Mutating a minibinder against a molybdopterin synthase sulfur carrier subunit

The starting design is an 88-residue helical minibinder that sets its first two helices against the molybdopterin synthase sulfur carrier subunit from an unclassified Chloroflexota bacterium.

Target: MNIEIAIPPFLQPLTGNVKQLSVSGGTVSACLDDLVKRYPGLKERLFGRDGQLPKGINVFINGKNVYPDGLSGPVHVGDKIHISYVVLGG

Starting binder: SSKQLERALGLVLFIIQDLNRGYPPDEIIKFDKAYIKYLKEPESIKVALKGVKKVLKSMKGEDEKEKRKILRELIKAIEKRLKEVEAQ

This is the structural model for those sequences.
Amino acid sequence: MNIEIAIPPFLQPLTGNVKQLSVSGGTVSACLDDLVKRYPGLKERLFGRDGQLPKGINVFINGKNVYPDGLSGPVHVGDKIHISYVVLGG
Amino acid sequence: SSKQLERALGLVLFIIQDLNRGYPPDEIIKFDKAYIKYLKEPESIKVALKGVKKVLKSMKGEDEKEKRKILRELIKAIEKRLKEVEAQ
Repeated sequence: MNIEIAIPPFLQPLTGNVKQLSVSGGTVSACLDDLVKRYPGLKERLFGRDGQLPKGINVFINGKNVYPDGLSGPVHVGDKIHISYVVLGG
Repeated sequence: SSKQLERALGLVLFIIQDLNRGYPPDEIIKFDKAYIKYLKEPESIKVALKGVKKVLKSMKGEDEKEKRKILRELIKAIEKRLKEVEAQ
């Protein structure tokens, strides 16, 4: 039941500087729900009132981007999820 | 530092998303002002300031008066933060 989530630096202030943690859930979205349940301030930044991730954020499973259409997709024990800020052209 | 730069870009992202989601102006200002305190390096704060000023410059429509007002308030707060950090 252990899914690892890595917290990017721009979200770490909202998790008390936790850099990664284990979550549970059968889908990517369920894992994200578990994460924000533990950190309500993070819920406002990730989901807002509309329940949608911001356009500037991507979600990866084992290095594969699954946002936006793959959040209902399955996760398996040992998967690693990370949240990333999209680098806008600089 | 790279962590501070990422936080600065994250602030710009959060401001853009808050405006697009249409939250009340006082909630946007309160929420994004609270994040500014996590910016602790002058160069990273300058990046955030430049980013928010670019957003303001892009908003020229009559229907965007409220958004411009919010952005000006946030710019003042970021400028205040820069001065505080530079005085340390």

All structures and binding outcomes here are computational estimates, and none has been measured. Residues belong to the binder unless marked as the target's.

Helix 1 runs from the target's Pro9 and Phe10, past its Tyr85 and Ile57, to its loop around Asp50. Helix 2 lies alongside, reaching target Arg49, Glu44 and Pro13. Asp18 and Asp32, one from each helix, form salt bridges with target Arg45.

1. The first round combines Lys3 to Glu, Leu13 to Asn, Phe14 to Ile and Arg21 to Asn. Lys3 touches target Pro9, Leu13 target Ile57 and Tyr85, Phe14 target Phe10 and Arg45, and Arg21 target Asp50 and Gln52. With these mutations, the binder likely ranks below the starting design, which remains the running best. The variant cannot be placed reliably. Lost hydrophobic packing and a lost salt bridge could both contribute.

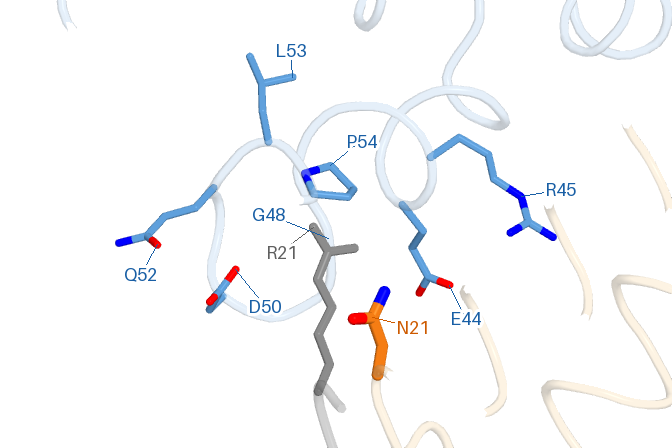
Arg21 to Asn near target Arg45, Asp50 and Gln52, with the old side chain gray, the new one orange and target residues blue. In every panel, a dashed line is a polar contact in that particular model; the text counts only contacts that most of the models share.

2. Glu27 to Thr replaces the helix 2 partner of target Arg49. Predicted affinity stays about the same, and the mutation is not kept. Thr makes no lasting contact, Leu13 leaves target Ile57, and Arg21 trades target Asp50 and Gln52 for the backbone of target Glu44. The Glu27 salt bridge seems dispensable here.

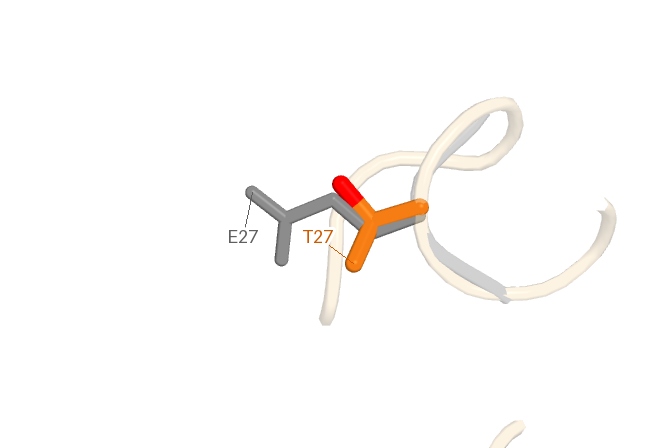
Glu27 to Thr, with the old binder overlaid on the new pose and no target residue near enough to draw.

3. Phe14 to Ile, now alone, replaces the helix 1 ring lying against target Phe10 and Arg45. Affinity is estimated to be lower than that of the running best. No dependable binding mode emerges. A shorter, branched side chain probably cannot reproduce the ring's broad contact.

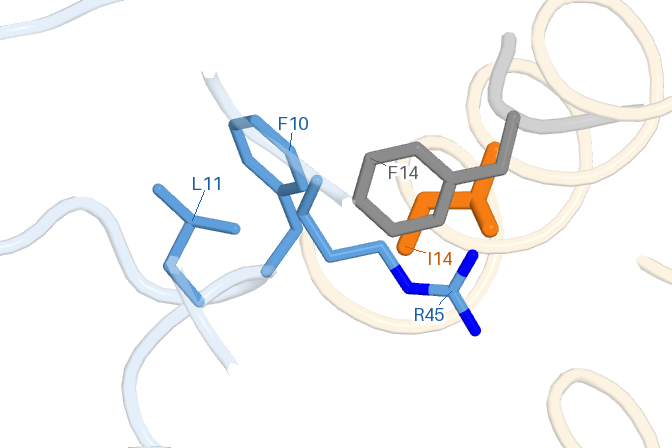
Phe14 to Ile beside target Phe10, Leu11 and Arg45.

4. Leu9 to Val shortens a helix 1 side chain resting on target Tyr85. The binder likely ranks alongside the running best, and Leu stays. Val still reaches target Tyr85, which may be enough, although Glu6 loses its hold on target Phe10.

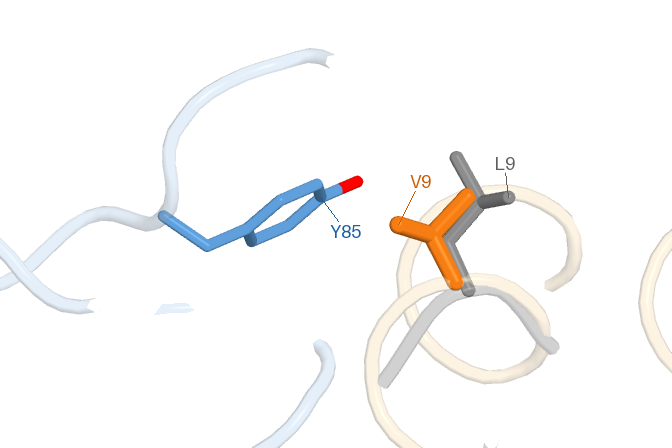
Leu9 to Val next to target Tyr85.

5. Glu6 to Ile changes a helix 1 residue that sits against target Pro9 and Phe10 and hydrogen bonds to the latter's backbone. Predicted affinity goes down. The variant's placement is uncertain, but an Ile side chain cannot accept a hydrogen bond, which is a plausible cause.

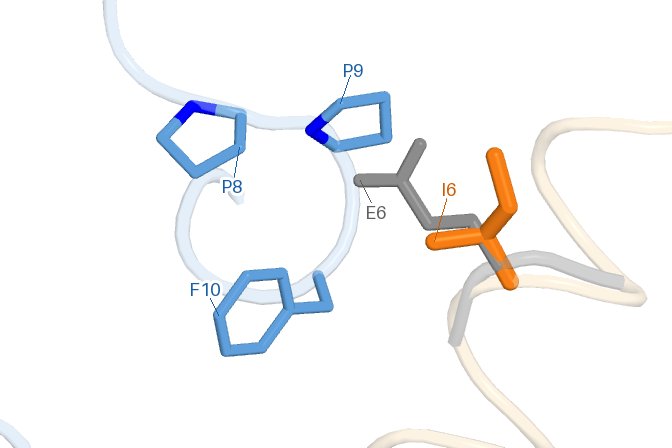
Glu6 to Ile by target Pro8, Pro9 and Phe10.

6. Asp18 to Asn comes with Tyr38 to Gly. Asp18 pairs with target Arg45, while Tyr38 on helix 2 covers target Pro13. Affinity is estimated to be far lower than that of the running best, and the complex is poorly defined. A charge and a ring disappear together, and Gly may loosen the helix, so the cost cannot be apportioned.

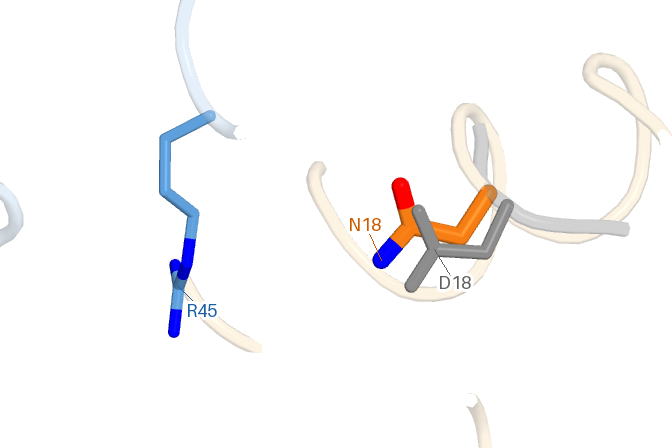
Asp18 to Asn beside target Arg45.

7. Gly10 to Asp adds a side chain where helix 1 only grazes target Phe10 and Tyr85. The binder likely ranks far below the running best. It finds no convincing position, presumably because there is little room, and little water for a charge, beside those rings.

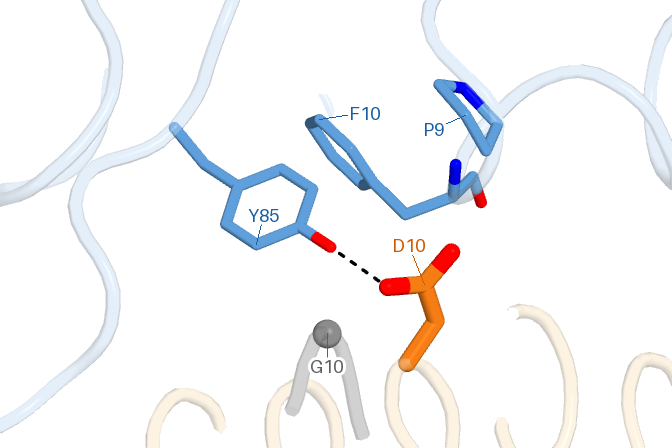
Gly10 to Asp near target Pro9, Phe10 and Tyr85.

8. This round makes Gly10 to Gln, Phe14 to Leu, Arg21 to Gln and Tyr35 to Phe. Gly10 and Phe14 border target Phe10, Tyr35 hydrogen bonds to its backbone, and Arg21 pairs with target Asp50. Predicted affinity falls sharply. There is no trustworthy arrangement to inspect, but crowding at position 10 and loss of the ring, charge and hydroxyl are all candidates.

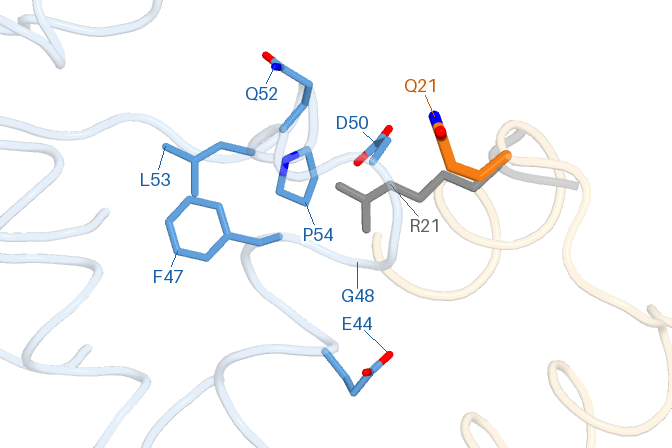
Arg21 to Gln, overlaid on the earlier pose, near target Gly48, Asp50 and Gln52.

9. Glu6 to Asp shortens the acid at target Pro9 and Phe10 by one methylene. Affinity is estimated to be higher, and this becomes the running best. Asp keeps those contacts, including the backbone hydrogen bond, and also touches and hydrogen bonds to target Tyr85. The shorter reach may let helix 1 settle closer.

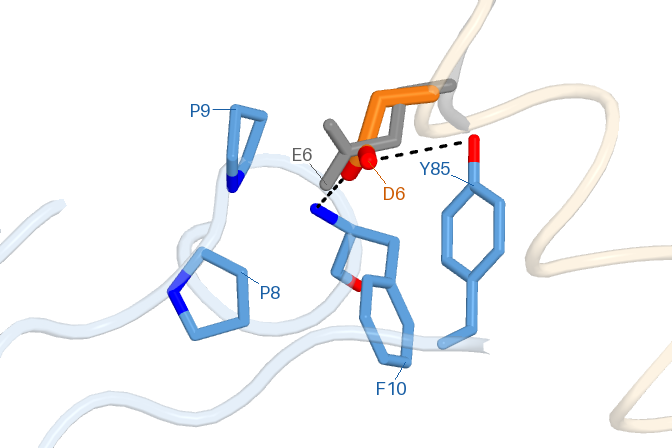
Glu6 to Asp among target Pro8, Pro9, Phe10 and Tyr85.

10. Phe31 to Lys replaces a helix 2 ring that now leans on target Glu44. With Lys31, the binder likely ranks above the running best, and the mutation is carried forward. Lys lies along target Glu44 and Arg45 and forms a salt bridge with the former, apparently outweighing repulsion from the latter. Arg21 also gains contact with target Gly48 and the backbone of target Arg45.

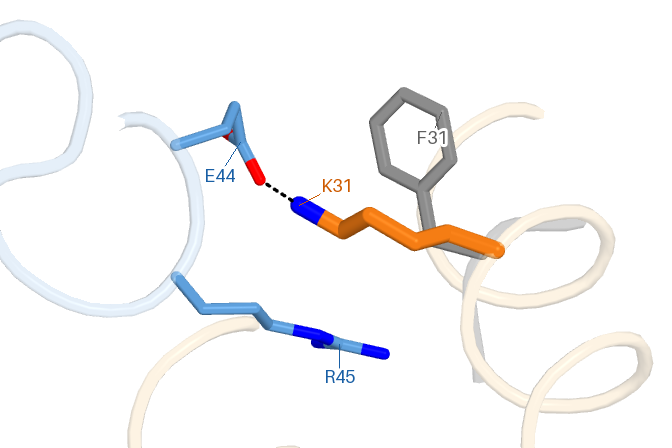
Phe31 to Lys beside target Glu44 and Arg45.

11. Leu9 to Gly and Asp32 to Asn alter the contact with target Tyr85 and a salt bridge to target Arg45, respectively. Predicted affinity goes up, and both are kept. Gly9 hardly reaches target Tyr85, but Leu13 regains contact with that ring, and Asn32 holds target Arg45 by a hydrogen bond. Less bulk may let the ring fit better, though neither mutation is tested alone.

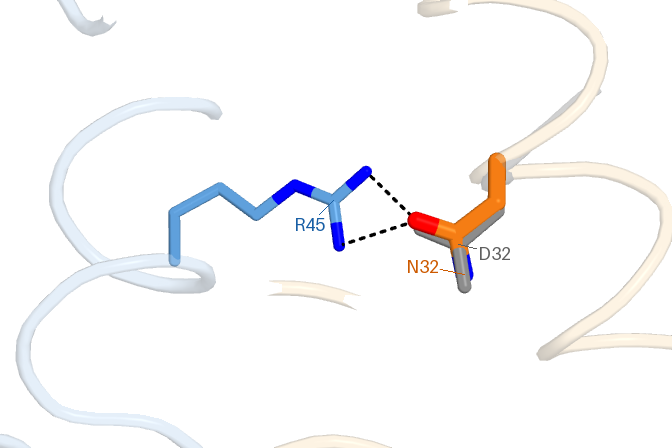
Asp32 to Asn next to target Arg45.

12. Asp6 to Arg reverses the charge at the residue bonded to the target's Phe10 backbone and Tyr85. Affinity is estimated to be far lower than that of the running best. Arg only brushes those residues and loses the hydrogen bonds, although Arg7 gains one to target Asn17. Target Phe10 lies at the start of a helix, where free backbone NH groups would be expected to favor a small acid over a long cation.

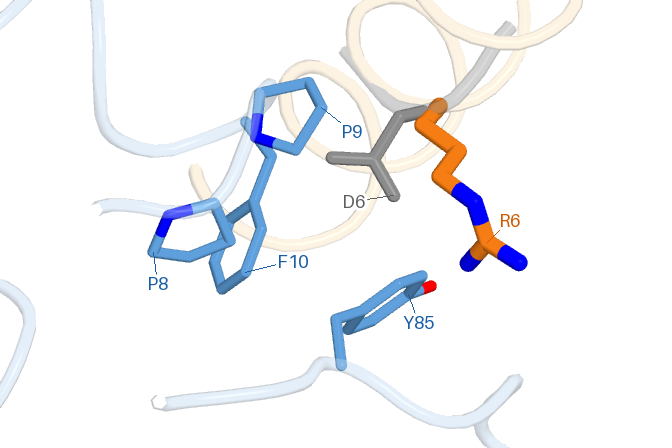
Asp6 to Arg near target Pro9, Phe10 and Tyr85.

13. Arg21 to Leu is paired with Lys54 to Val. Arg21 engages target Gly48, Asp50 and Gln52, while Lys54 on helix 3 skims the target's terminal glycines. The binder likely ranks alongside the running best, and neither is kept. Leu lies against target Gly48, Arg49 and Asp50, Val makes no lasting contact, and Gln17 bonds to the backbone of target Arg45. The new contacts may offset the salt bridges lost at positions 21 and 27.

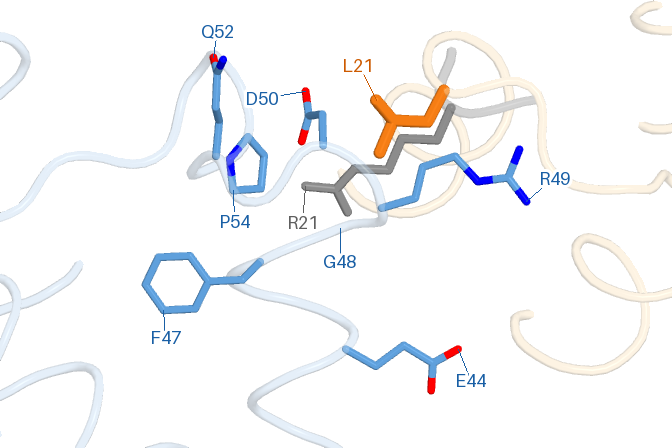
Arg21 to Leu by target Gly48, Arg49 and Asp50.

14. Next come Gln17 to Asn, Asn20 to Glu, Tyr38 to His and Lys50 to Arg. Gln17 touches target Pro54 and Tyr38 target Pro13, while the other two have no steady partner. Predicted affinity goes up, and all four enter the running best. Asn17 and His38 keep the proline contacts, Glu20 and Arg50 stay unengaged, and Arg21 gains a bond to the backbone of target Phe47. The contacts do not clearly explain the gain.

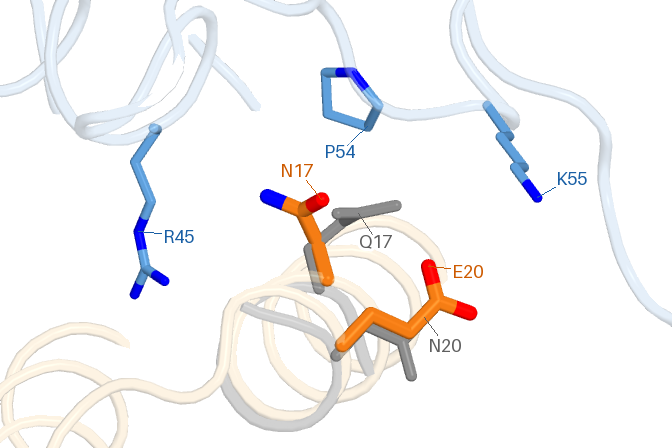
Gln17 to Asn and Asn20 to Glu, with target Arg45, Pro54 and Lys55.

15. This round combines Gly10 to Ala, Phe14 to Tyr, Arg21 to Lys and Tyr23 to Arg. The Gly10 backbone now bonds to target Tyr85, and Phe14 meets target Phe10, Leu11 and Arg45. Arg21 holds target Asp50 and nearby backbone, while Tyr23, in the loop after helix 1, bonds to target Glu44 and Arg49. Affinity is estimated to be far lower than that of the running best, with no reliable placement. Even modest additions may crowd positions 10 and 14, but the effects cannot be separated.

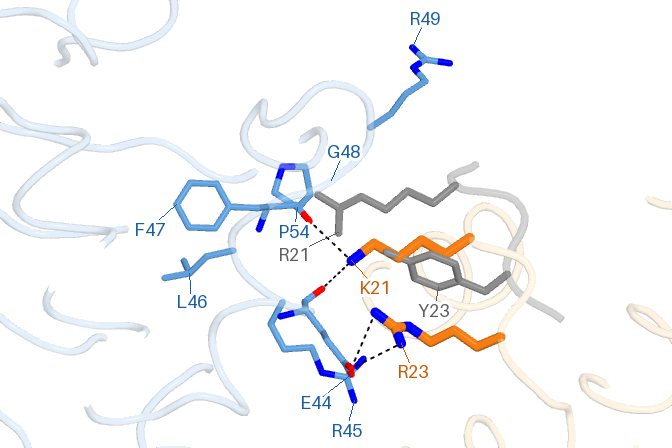
Arg21 to Lys and Tyr23 to Arg near target Glu44, Phe47 and Arg49.

16. Phe14 to Gln and Arg21 to Ser replace the ring at target Phe10 and the side chain bonded to target Leu46, Phe47, Asp50 and Gln52. The binder likely ranks far below the running best. How it would sit is unclear. Gln probably suits the hydrophobic patch poorly, and Ser seems too short to supply either Arg's bonds or Leu's packing.

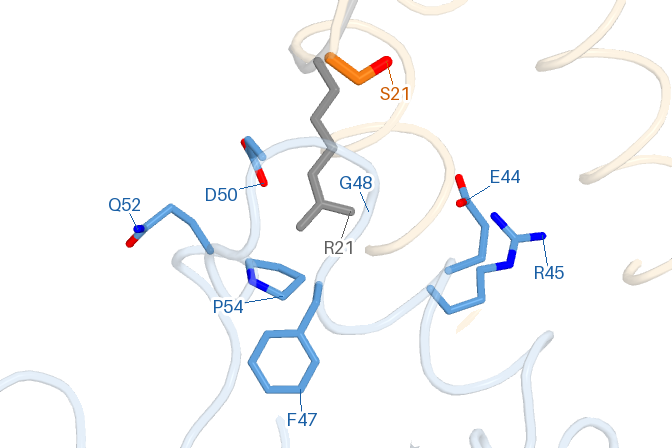
Arg21 to Ser, overlaid on the earlier pose, near target Phe47, Asp50 and Gln52.

17. Asp6 to Phe puts a ring in place of the acid at target Pro9, Phe10 and Tyr85. Predicted affinity drops steeply. Phe touches all of them, plus target Pro8, but loses the hydrogen bond to the target's Phe10 backbone. Arg21 and Tyr23 also lose their bonds to target Phe47 and Glu44. As with Ile, hydrophobic bulk seems a poor substitute for the acid.

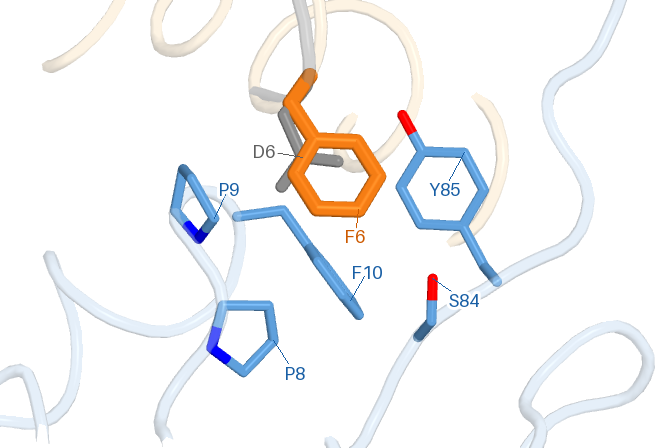
Asp6 to Phe among target Pro8, Pro9, Phe10 and Tyr85.

18. Asp6 to Glu comes with Arg7 to Leu, Glu27 to Lys and Tyr35 to His. Asp6, Arg7 and Tyr35 hydrogen bond to the target backbone at Pro9 or Phe10, and Glu27 pairs with target Arg49. Affinity is estimated to be far lower than that of the running best. Glu6 and Leu7 still rest on the target, His35 scarcely reaches it, and Lys27 pairs with target Glu44. The bonds to the target's Pro9 and Phe10 backbone are gone, as is Gly10's bond to target Tyr85, and together these losses probably explain the drop.

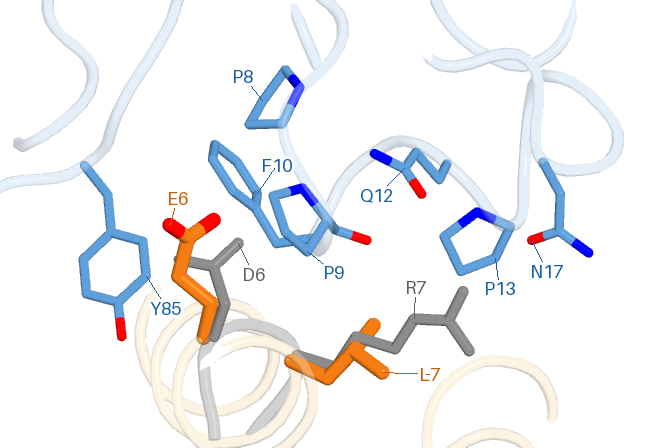
Asp6 to Glu and Arg7 to Leu near target Pro9, Phe10, Pro13 and Tyr85.

The best design overall comes from round 14 and carries Asp6, Gly9, Asn17, Glu20, Lys31, Asn32, His38 and Arg50. It is predicted to bind far better than the start, with a confidently modelled interface.

Final binder: SSKQLDRAGGLVLFIINDLERGYPPDEIIKKNKAYIKHLKEPESIKVALRGVKKVLKSMKGEDEKEKRKILRELIKAIEKRLKEVEAQ

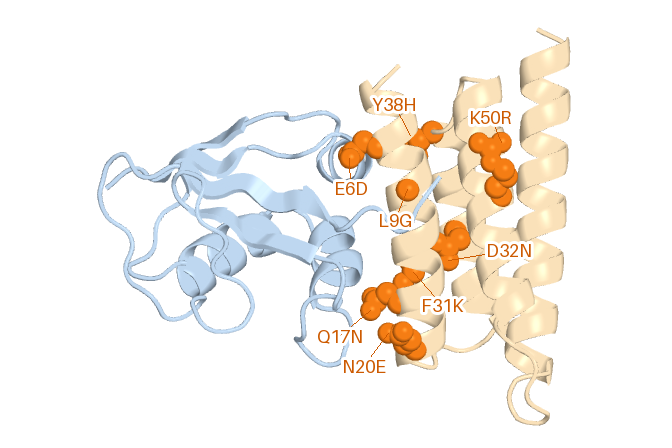
The final complex, with the target pale blue, the binder pale orange and side chains that differ from the start as orange spheres.

The predictions favor a binder that satisfies the target backbone at Pro9 and Phe10. That means a short acid at position 6, apparently supported by Arg7 and Tyr35. Near target Phe10 and Tyr85, they favor Gly10 and the Phe14 ring, with Leu13 alongside, while position 9 can be small.

On the charged side, the favored design offers Lys31 to target Glu44, and Asp18 and Asn32 to target Arg45. Arg21 and Tyr23 hold the adjoining target loop, although Leu appears tolerable at 21 and Glu27 is replaceable. Asn17 and a ring at 38 cover target Pro54 and Pro13.

The clearest things to avoid are hydrophobic or positive side chains at 6, Asp at 10 and Ile at 14. Every other replacement of Gly10 or Phe14 is also predicted to bind much worse, though those appear only alongside other mutations.